# Designing an antibody Fv against GroES

The target is the co-chaperonin GroES from Bdellovibrionales.

Target sequence: MTPLADRLVIRIVQAEKVTPGGIIIPDSVSTVAGHLKGEVLAVGSGAKNKKGQIRPLDVKLGDFVLFAEYAGTKVEFNSEELQIVNESDVMGIVQK

Starting Fv, with heavy and light chains each numbered sequentially: VH: QVQLVESGPGRVKPSQTLSLTCTVSGDPVSSPRTVHNWIRQPAGKELEWIGRIYDSGSTYYNPSLKSRVTISVDRSKNEFSLTLNSVTAADTAVYFCGRNKIGHPPNYWGQGTLVTVSS VL: AIQMTQSPSTLSASVGDRVTITCRASQDVSNALAWYQQKPGKAPKLLIYDATTLQSGVPTRFSGSGSGTEFTLTISSLQPDDFASYYCQQLKNVATFGRGTKVEIK

The two are predicted to dock like this:
């Protein structure tokens, strides 16, 4: 599956929580909505501007990202539930 | 088939602690990528999400209740629990336990248990 | 907190009617919205998640639409089993619920 524009396909790895040496959630982010750590399985070619120029995503295939738990759309692919989100729903790239 | 059943006292006195347990059957309470919730509904009012606990052990609570709420899991009994401290009449409600996959809303619900806070 | 304004609060309808229930969020919740059905003395039953996705086992006469701040649950042809209360829930932040819409027999 290849997402369009500024979208990416994510496999959920773990529900996020502040752990020793793990994912850190800034206080300015929602305190009650979970954020998830996910593996990026595919990335779009980038968003087009008004002139048709493409801005590639900062997130790359194979990155691990922190993103909003309920963002985007769930899809089933090869008997696996994946999530398609916009790059704007990604809070950051995190360590594996 | 996953089923959830709430249990606990029907009546709690003001200022005391409300303790409820949800027994999970048909699947482990600690199954990967699962979330367990407590939700309540005062008579004739909207549902209120109390909090949830993830398979990782992470907890998230409604800010309006956070100072009084604890949610925990007992894997040996396949249960998860709610503790709500310092209750008042405003805590009178039907209490539901709920379960979902990460990223989904609760789709497994217990039948609910009425808890009345009164002298 | 994100406020959910649900309308109407009560709706009278006959079997076969098309029923429309709306939910408005005080802030953008994207597609993080669910719809539930609840009958008296029973737990809520999930109908729709991600604003438009039908939960497994839910009849196709139920559909959801909308994104951002305005959402609609539609029952295309009301059946006797559909007389119940309906609630929306936003899941973007603090999982708040609407006050409900009671669908009654006309």
């Amino acid at each position: 599956m290849t997402p369009l524009a500024d979208r990416l396909v994510i496999r959920i790895v773990q529900a996020e929580k502040v752990t020793p040496g793990g994912i850190i959630i800034p206080d300015s982010v929602s305190t009650v909505a979970g954020h998830l750590k996910g593996e990026v399985l595919a990335v779009g070619s980038g968003a087009k501007n008004k002139k048709g120029q493409i801005r590639p995503l900062d997130v790359k295939l194979g990155d691990f990202v922190l993103f909003a738990e309920y963002a985007g759309t769930k899809v089933e692919f090869n008997s696996e539930e994946l999530q398609i989100v916009n790059e704007s729903d990604v809070m950051g790239i995190v360590q594996k | 088939q996953v089923q959830l059943v709430e249990s606990g006292p029907g009546r709690v006195k003001p200022s005391q602690t409300l303790s409820l347990t949800c027994t999970v059957s048909g699947d482990p309470v600690s199954s990967p990528r699962t979330v367990h919730n407590w939700i309540r509904q005062p008579a004739g009012k909207e549902l209120e999400w109390i909090g949830r606990i993830y398979d990782s052990g992470s907890t998230y609570y409604n800010p309006s209740l956070k100072s009084r709420v604890t949610i925990s899991v007992d894997r040996s009994k396949n249960e998860f629990s709610l503790t709500l401290n310092s209750v008042t009449a405003a805590d009178t409600a039907v209490y539901f336990c709920g379960r979902n996959k990460i990223g989904h809303p609760p789709n497994y619900w217990g039948q609910g248990t009425l808890v009345t806070v009164s002298s | 907190a994100i406020q959910m304004t649900q309308s109407p609060s009560t709706l009278s309808a006959s079997v076969g009617d098309r029923v429309t229930i709306t939910c408005r969020a005080s802030q953008d919740v994207s597609n993080a919205l669910a719809w539930y059905q609840q009958k008296p003395g029973k737990a809520p039953k999930l109908l729709i998640y991600d604003a438009t996705t039908l939960q497994s086992g839910v009849p196709t006469r139920f559909s959801g639409s909308g994104s951002g701040t305005e959402f609609t649950l539609t029952i295309s042809s009301l059946q006797p089993d559909d007389f119940a209360s309906y609630y929306c829930q936003q899941l973007k932040n603090v999982a708040t619920f609407g006050r409900g819409t009671k669908v009654e027999i006309k």

All structures and outcomes here are computed predictions, not measurements.

## The heavy loops and light Asp50

Round 1. Is heavy S56M likely to make the binder stickier toward the target?

Prediction: No, likely about unchanged. Heavy Ser56, in CDR-H2, only grazes target Ala15, and methionine finds no lasting partner. A longer, greasier side chain seems to add little without a surface to rest on. The starting design remains the incumbent.

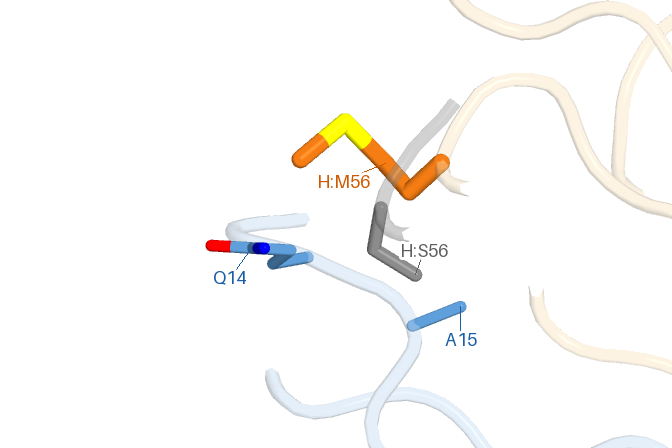
Heavy S56M near target Gln14 and Ala15, with the old side chain gray, the new one orange and target residues blue. Only one of the repeated predictions is pictured each time, with dashes for its possible hydrogen bonds; only those that persist from model to model count as bonds in the text.

Round 2. Suppose heavy R33G + light D50S were present. Would the binder be expected to bind more poorly?

Prediction: Yes, more poorly. In the incumbent, heavy Arg33 in CDR-H1 brushes target Ile12 and Glu81, while light Asp50 in CDR-L2 forms a salt bridge with target Lys74. The variant cannot be placed reliably on the target. Losing the charge pair is a plausible cause, though glycine may also loosen CDR-H1. Neither swap is kept.

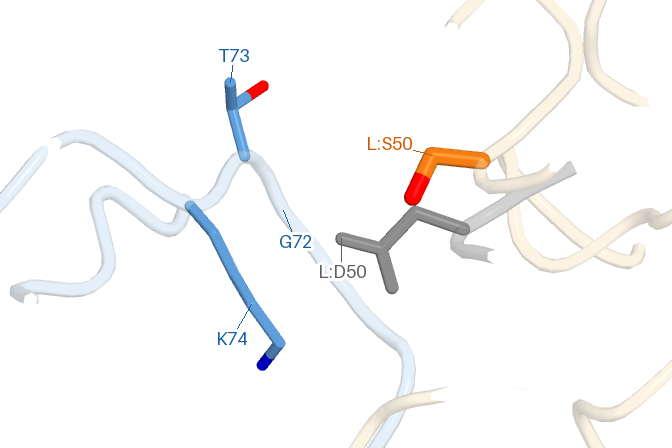
Light D50S beside target Gly72, Thr73 and Lys74.

Round 3. If you don't mind my asking, does heavy G103S reduce the binder's predicted hold on the target?

Prediction: No, the hold becomes firmer. Heavy Gly103, in CDR-H3, hydrogen-bonds to target Glu69 and Lys74 through its backbone. Serine keeps those bonds, rests against Glu69 and adds a hydrogen bond to target Gln83. The binder shifts, and heavy Thr59 and Tyr60 let go of target Lys17. A small hydroxyl side chain in this polar spot apparently outweighs that loss, and Ser103 joins the incumbent.

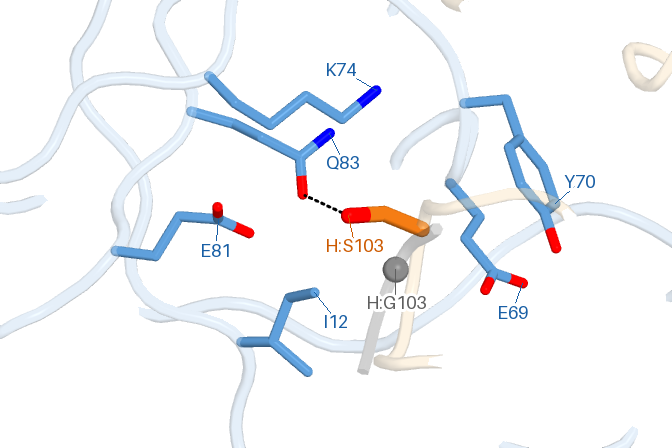
Heavy G103S among target Glu69, Lys74 and Gln83.

Round 4. How would you classify the expected effect of light D50S + L91Y on affinity: enhancing, neutral or detrimental?

Prediction: Strongly detrimental, and no dependable pose emerges. Serine again removes the charge facing target Lys74. Light Leu91, in CDR-L3, lies against target Tyr70, where a bulkier tyrosine may not fit. Two setbacks now share D50S, which casts suspicion on it without isolating it. The incumbent stays.

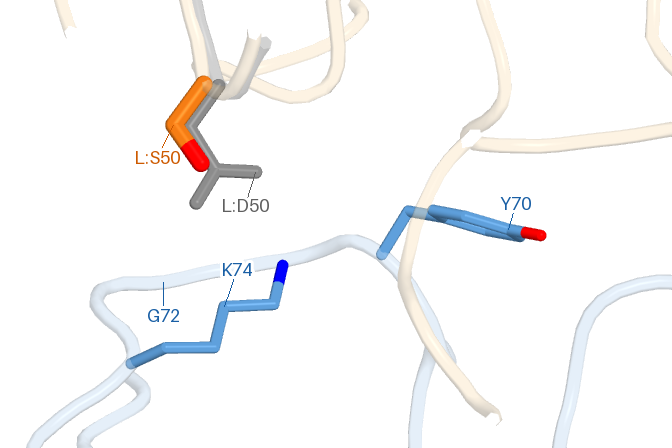
Light D50S, laid onto the earlier design's pose, with target Tyr70, Gly72 and Lys74.

## Around target Ile12 and Gln14

Round 5. Is heavy R33W + S58T likely to make the binder stickier?

Prediction: No, likely less sticky. Heavy Arg33 now skims target Arg11, Ile12 and Gln14, and tryptophan settles more fully against the latter two. In CDR-H2, heavy Ser58 grazes target Pro26 and Ser30, while threonine grazes Glu16 instead. These contacts do not explain the decline, but they show that extra packing need not mean a better design. Both swaps are dropped.

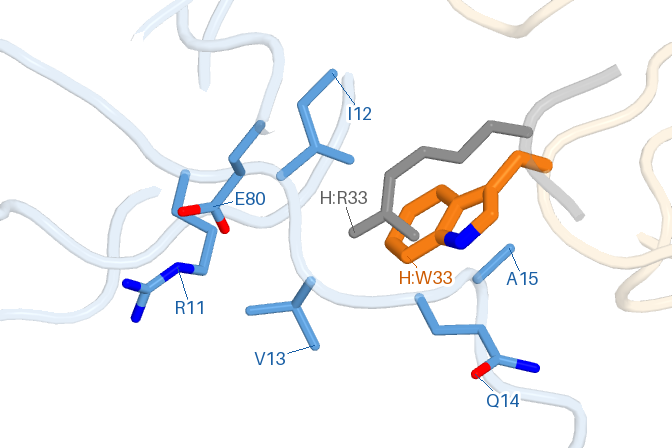
Heavy R33W near target Arg11, Ile12 and Gln14.

Round 6. With heavy R33K + I102Y in place, would the modelled binding be poorer?

Prediction: No, better. Heavy Lys33 replaces arginine's glancing touches with a hydrogen bond to the backbone of target Ile12 and packing against Gln14. In CDR-H3, heavy Ile102 lies against target Ile12 and Glu69, whereas tyrosine lies against Ile12 and Leu36. An aromatic ring suits those two hydrophobic strand residues, and lysine's amine suits a backbone carbonyl. Either swap could supply the gain, and both enter the incumbent.

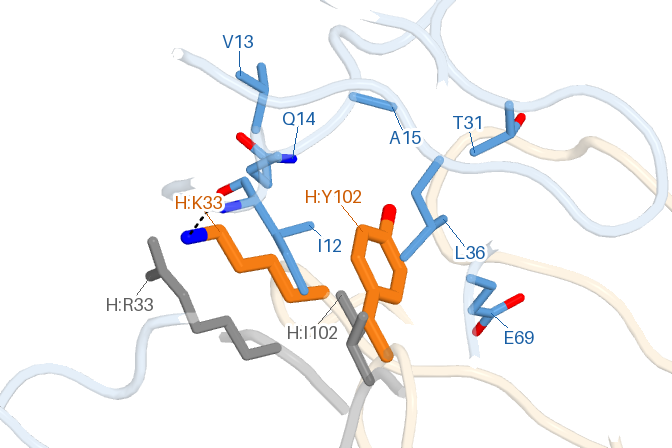
Heavy R33K + I102Y with target Ile12, Gln14, Leu36 and Glu69.

Round 7. May I ask whether heavy Y102R + S103T weakens the computed hold?

Prediction: Yes, the hold is reduced. Heavy Arg102 keeps tyrosine's contact with target Ile12 but misses Leu36. Heavy Thr103 still touches target Glu69 and Lys74, yet loses serine's hydrogen bonds to Lys74 and Gln83. The pose moves, and heavy Lys33 leaves target Ile12 and Gln14 for a salt bridge with Glu81. That bridge and some new packing elsewhere apparently cannot repay the disturbance to CDR-H3, so the incumbent stands.

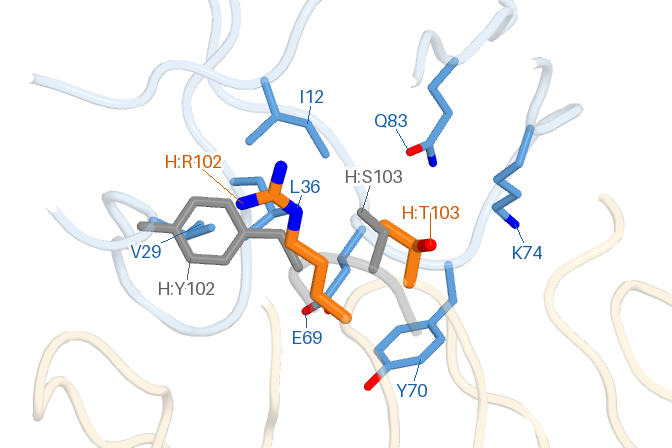
Heavy Y102R + S103T with target Ile12, Leu36, Glu69, Lys74 and Gln83.

## Around target Glu69 and Tyr70

Round 8. Is heavy P32L + R52I predicted to be enhancing, neutral or detrimental for affinity?

Prediction: Severely detrimental. In the incumbent, heavy Pro32 in CDR-H1 rests on target Gln14, and heavy Arg52 in CDR-H2 pairs its charge with target Glu69. Isoleucine offers that carboxylate no polar partner, and leucine removes proline's restraint on the loop. The variant has no trustworthy pose and is set aside.

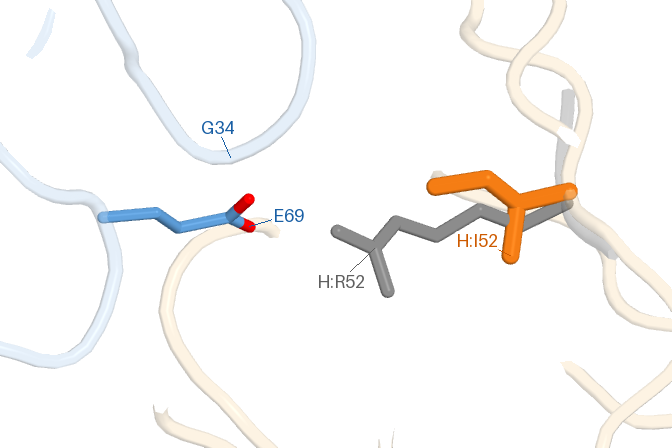
Heavy R52I, laid onto the earlier design's pose, near target Gly34 and Glu69.

Round 9. Should we expect heavy Y54L + light A32S to make the binder stickier?

Prediction: No, likely far less sticky, with no clear placement on the target. Heavy Tyr54, in CDR-H2, both leans on target Glu69 and hydrogen-bonds to it, and leucine has no hydroxyl to make that bond. Light Ala32, in CDR-L1, only just reaches target Tyr70, so the heavy swap is the likelier cause. Neither is carried forward.

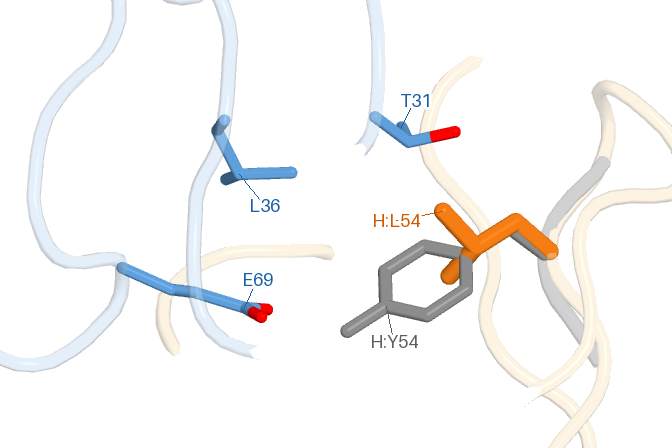
Heavy Y54L, laid onto the earlier design's pose, with target Thr31, Leu36 and Glu69.

Round 10. Suppose the binder carried heavy Y102E + S103L. Would it be a poorer binder in the prediction?

Prediction: Yes, a much poorer one, and its position becomes uncertain. Glutamate would put a charge where heavy Tyr102 covers target Ile12 and Leu36. Leucine would put hydrophobic bulk where heavy Ser103 bonds with target Glu69, Lys74 and Gln83. Each seems the opposite of what its surroundings favor. The incumbent is unchanged.

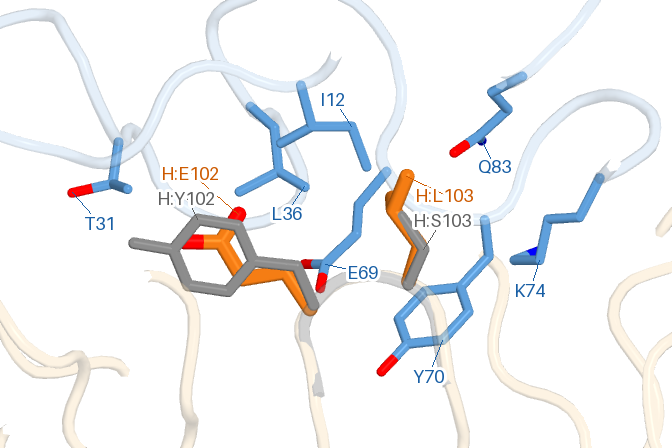
Heavy Y102E + S103L, laid onto the earlier design's pose, with target Ile12, Leu36, Glu69 and Gln83.

Round 11. Forgive the question, but does heavy S103D + H104N loosen the modelled grip?

Prediction: Yes, greatly. Aspartate at heavy 103 would sit beside target Glu69, where like charges may repel. Heavy His104, also in CDR-H3, hydrogen-bonds to target Glu81 and, through its backbone, to Tyr70, and the shorter asparagine might not reach Glu81. With no reliable structure for the variant, these remain inferences. Both swaps are discarded.

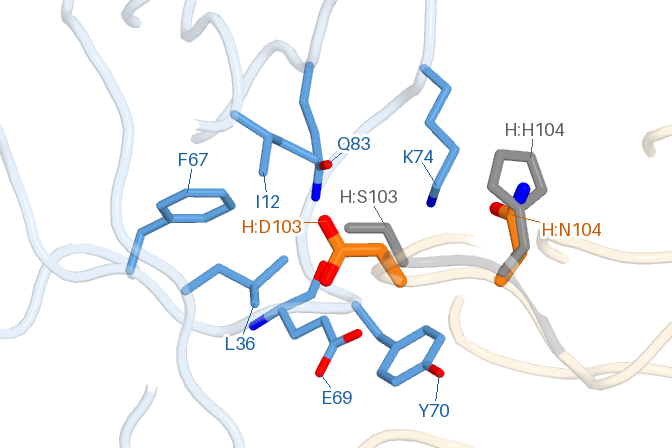
Heavy S103D + H104N, laid onto the earlier design's pose, with target Glu69, Tyr70, Lys74 and Gln83.

Round 12. Classify the predicted effect of heavy R52N on affinity: enhancing, neutral or detrimental?

Prediction: Sharply detrimental. This swap alone leaves the binder without a convincing pose. Asparagine is polar, but it is short and uncharged, so it cannot reproduce the salt bridge from heavy Arg52 to target Glu69. Together with round 8, this suggests that the position needs arginine's reach, its charge or both. Arg52 stays.

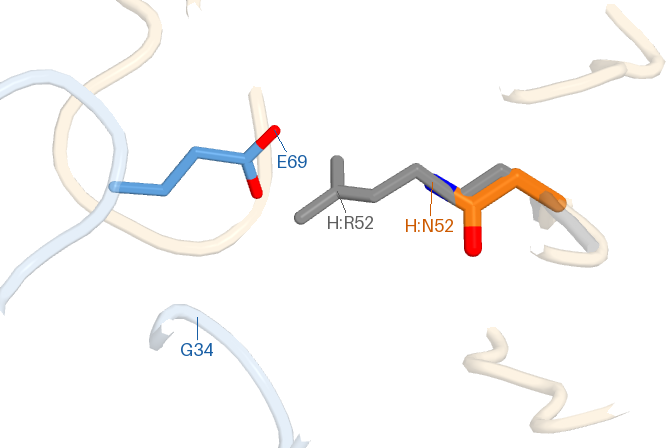
Heavy R52N, laid onto the earlier design's pose, near target Gly34 and Glu69.

Round 13. Is heavy Y54R + light N31D likely to give a stickier binder?

Prediction: No, likely a much less sticky one. Arginine might seem a natural partner for target Glu69, but it gives up the ring of heavy Tyr54 and adds a positive charge near heavy Arg52. In CDR-L1, light Asn31 hydrogen-bonds to the backbone of target Gly72, and aspartate cannot donate such a bond. Either change could explain why no pose is dependable. The incumbent holds.

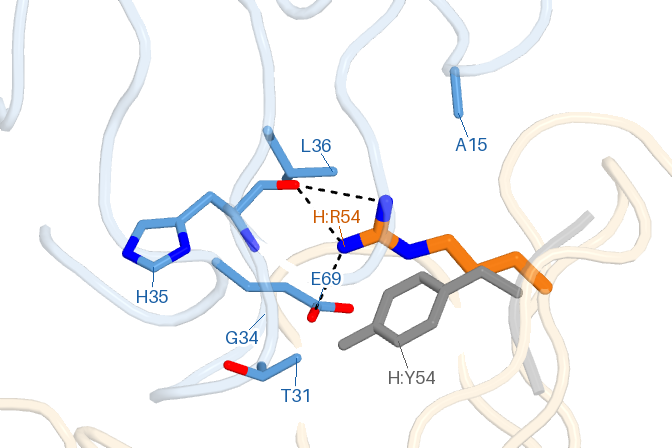
Heavy Y54R near target Thr31, Leu36 and Glu69.

Round 14. If heavy Y54S + light L91M were introduced, would predicted binding suffer?

Prediction: Yes, greatly, and again the placement is unreliable. Serine keeps a hydroxyl but probably cannot extend it to target Glu69 as heavy Tyr54 does. Methionine replaces the branched light Leu91 against target Tyr70 with a more flexible chain. All three replacements of Tyr54 fare badly, suggesting that its ring and hydroxyl work together, although each comes with a second swap. This pair is dropped too.

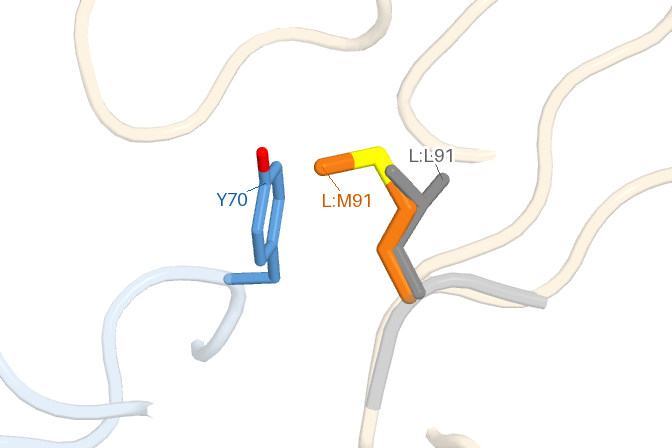
Light L91M, laid onto the earlier design's pose, beside target Tyr70.

## Target residues 14 to 18 and Ala33

Round 15. Might I ask if heavy Y60F + light V94L reduces the expected hold on the target?

Prediction: No, the hold becomes firmer. Heavy Phe60, in CDR-H2, rests on target Ala33 just as tyrosine does, and a methyl group needs no hydroxyl partner. Light position 94, in CDR-L3, has no persistent target contact as either valine or leucine. Elsewhere, heavy Ser103 gains a hydrogen bond to target Lys74, while heavy Arg52 loses its salt bridge to Glu69, so that bridge may not be arginine's whole role. The contacts leave the gain largely unexplained. Both swaps join the incumbent.

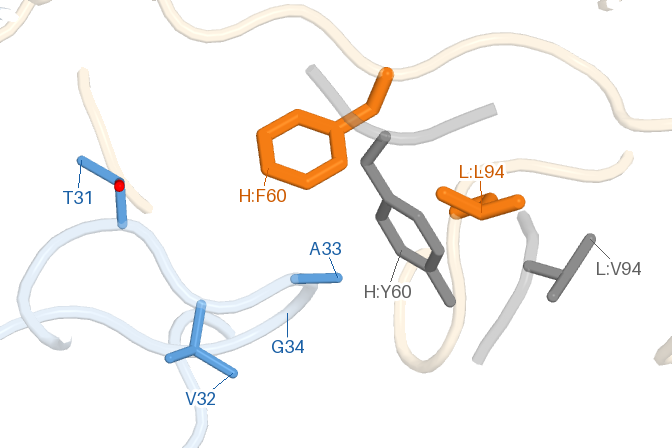
Heavy Y60F + light V94L, with target Thr31, Val32, Ala33 and Gly34.

Round 16. Would you class heavy D55Y + S56T as enhancing, neutral or detrimental for computed affinity?

Prediction: Strongly detrimental. In CDR-H2, heavy Asp55 hydrogen-bonds to target Gln14, which tyrosine merely brushes. Heavy Ser56 by now rests on target Ala15 and bonds backbone to backbone with Val18, whereas threonine lies against Asp27 instead. The binder shifts, separating heavy Pro32 from target Gln14 and breaking hydrogen bonds from heavy Tyr102 to the target Ala15 backbone and from heavy Ser103 to target Lys74. The added bulk may disturb a close fit with this target loop. Neither swap is retained.

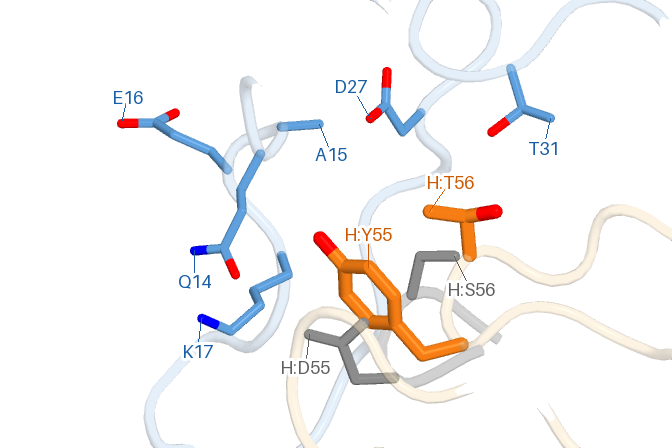
Heavy D55Y + S56T with target Gln14, Ala15, Glu16 and Asp27.

Round 17. Is heavy P32V likely to make the binder any stickier?

Prediction: No, likely much the same. Valine lies against target Gln14 as heavy Pro32 does, so a compact nonpolar side chain seems sufficient here, even without proline's ring. The incumbent keeps proline.

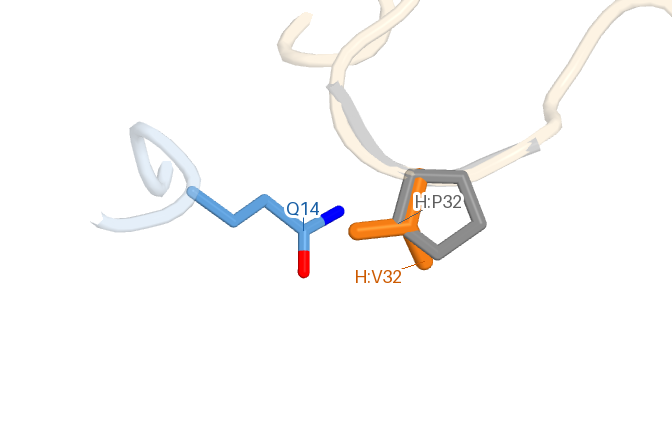
Heavy P32V beside target Gln14.

Round 18. Suppose heavy K33N + D55H were present. Would the design be expected to bind less well?

Prediction: Yes, less well. Heavy Asn33 only skims target Ile12 and Gln14, probably being too short for lysine's hydrogen bond and packing. Heavy His55 trades aspartate's bond to target Gln14 for bonding and packing with Glu16, which also gains a salt bridge from heavy Arg75. Meanwhile, heavy Ser56 and Tyr102 lose their contacts with target Ala15, and heavy Ser103 loses a bond to target Lys74. The new contacts appear not to cover these losses, and the incumbent stays.

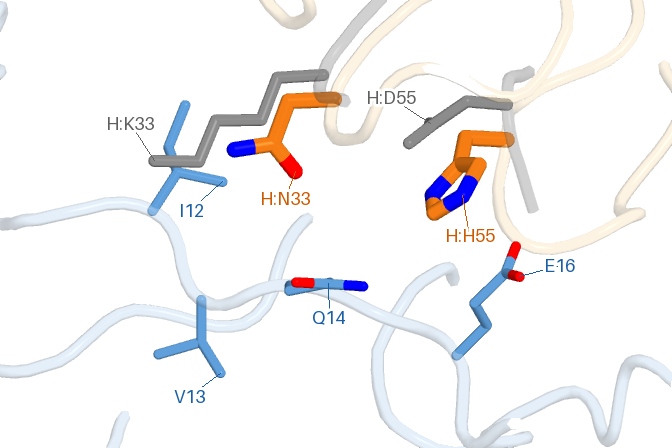
Heavy K33N + D55H with target Ile12, Gln14 and Glu16.

## The whole interface

The best design is the incumbent from round 15, carrying heavy R33K + Y60F + I102Y + G103S and light V94L. It is predicted to bind far better than the starting Fv, and its modelled interface is confident.

Its sequence: VH: QVQLVESGPGRVKPSQTLSLTCTVSGDPVSSPKTVHNWIRQPAGKELEWIGRIYDSGSTFYNPSLKSRVTISVDRSKNEFSLTLNSVTAADTAVYFCGRNKYSHPPNYWGQGTLVTVSS VL: AIQMTQSPSTLSASVGDRVTITCRASQDVSNALAWYQQKPGKAPKLLIYDATTLQSGVPTRFSGSGSGTEFTLTISSLQPDDFASYYCQQLKNLATFGRGTKVEIK

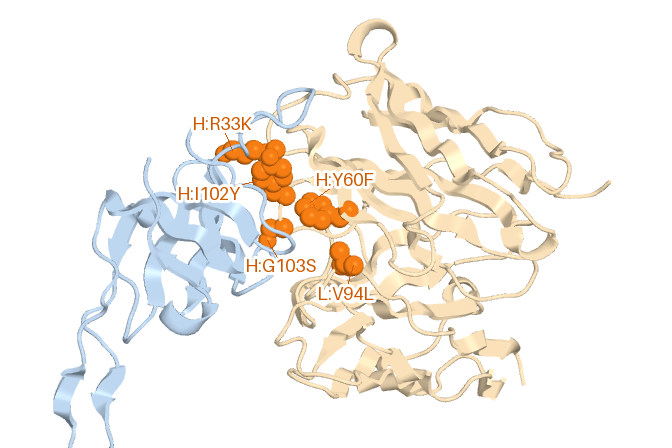
The final complex, with the target pale blue, the binder pale orange and side chains that differ from the start as orange spheres.

The predictions favor a CDR-H3 that matches two neighboring surfaces. Heavy 102 suits an aromatic side chain over target Ile12 and Leu36. Heavy 103 suits a small serine among target Glu69, Lys74 and Gln83, while heavy His104 bonds to target Tyr70 and Glu81.

Around that loop, they favor keeping heavy Tyr54 against target Glu69, along with heavy Arg52, even though its salt bridge is absent from the final model. On the light chain, acidic Asp50 meets target Lys74, Asn31 bonds to the target Gly72 backbone, and hydrophobic Leu91 covers target Tyr70. Along target residues 12 to 18, the preferred heavy residues are proline or valine at 32, a long hydrogen-bond donor in Lys33, and the small polar Asp55 and Ser56. Heavy Phe60 supplies a nonpolar face for target Ala33.

The predictions argue against charge at heavy 102, bulk or acidity at heavy 103, larger residues at heavy 55 and 56 together, and removing the partners of target Glu69 and Lys74. Most of these warnings come from paired swaps, so the evidence for individual residues is clearest for heavy Ser103 and Arg52.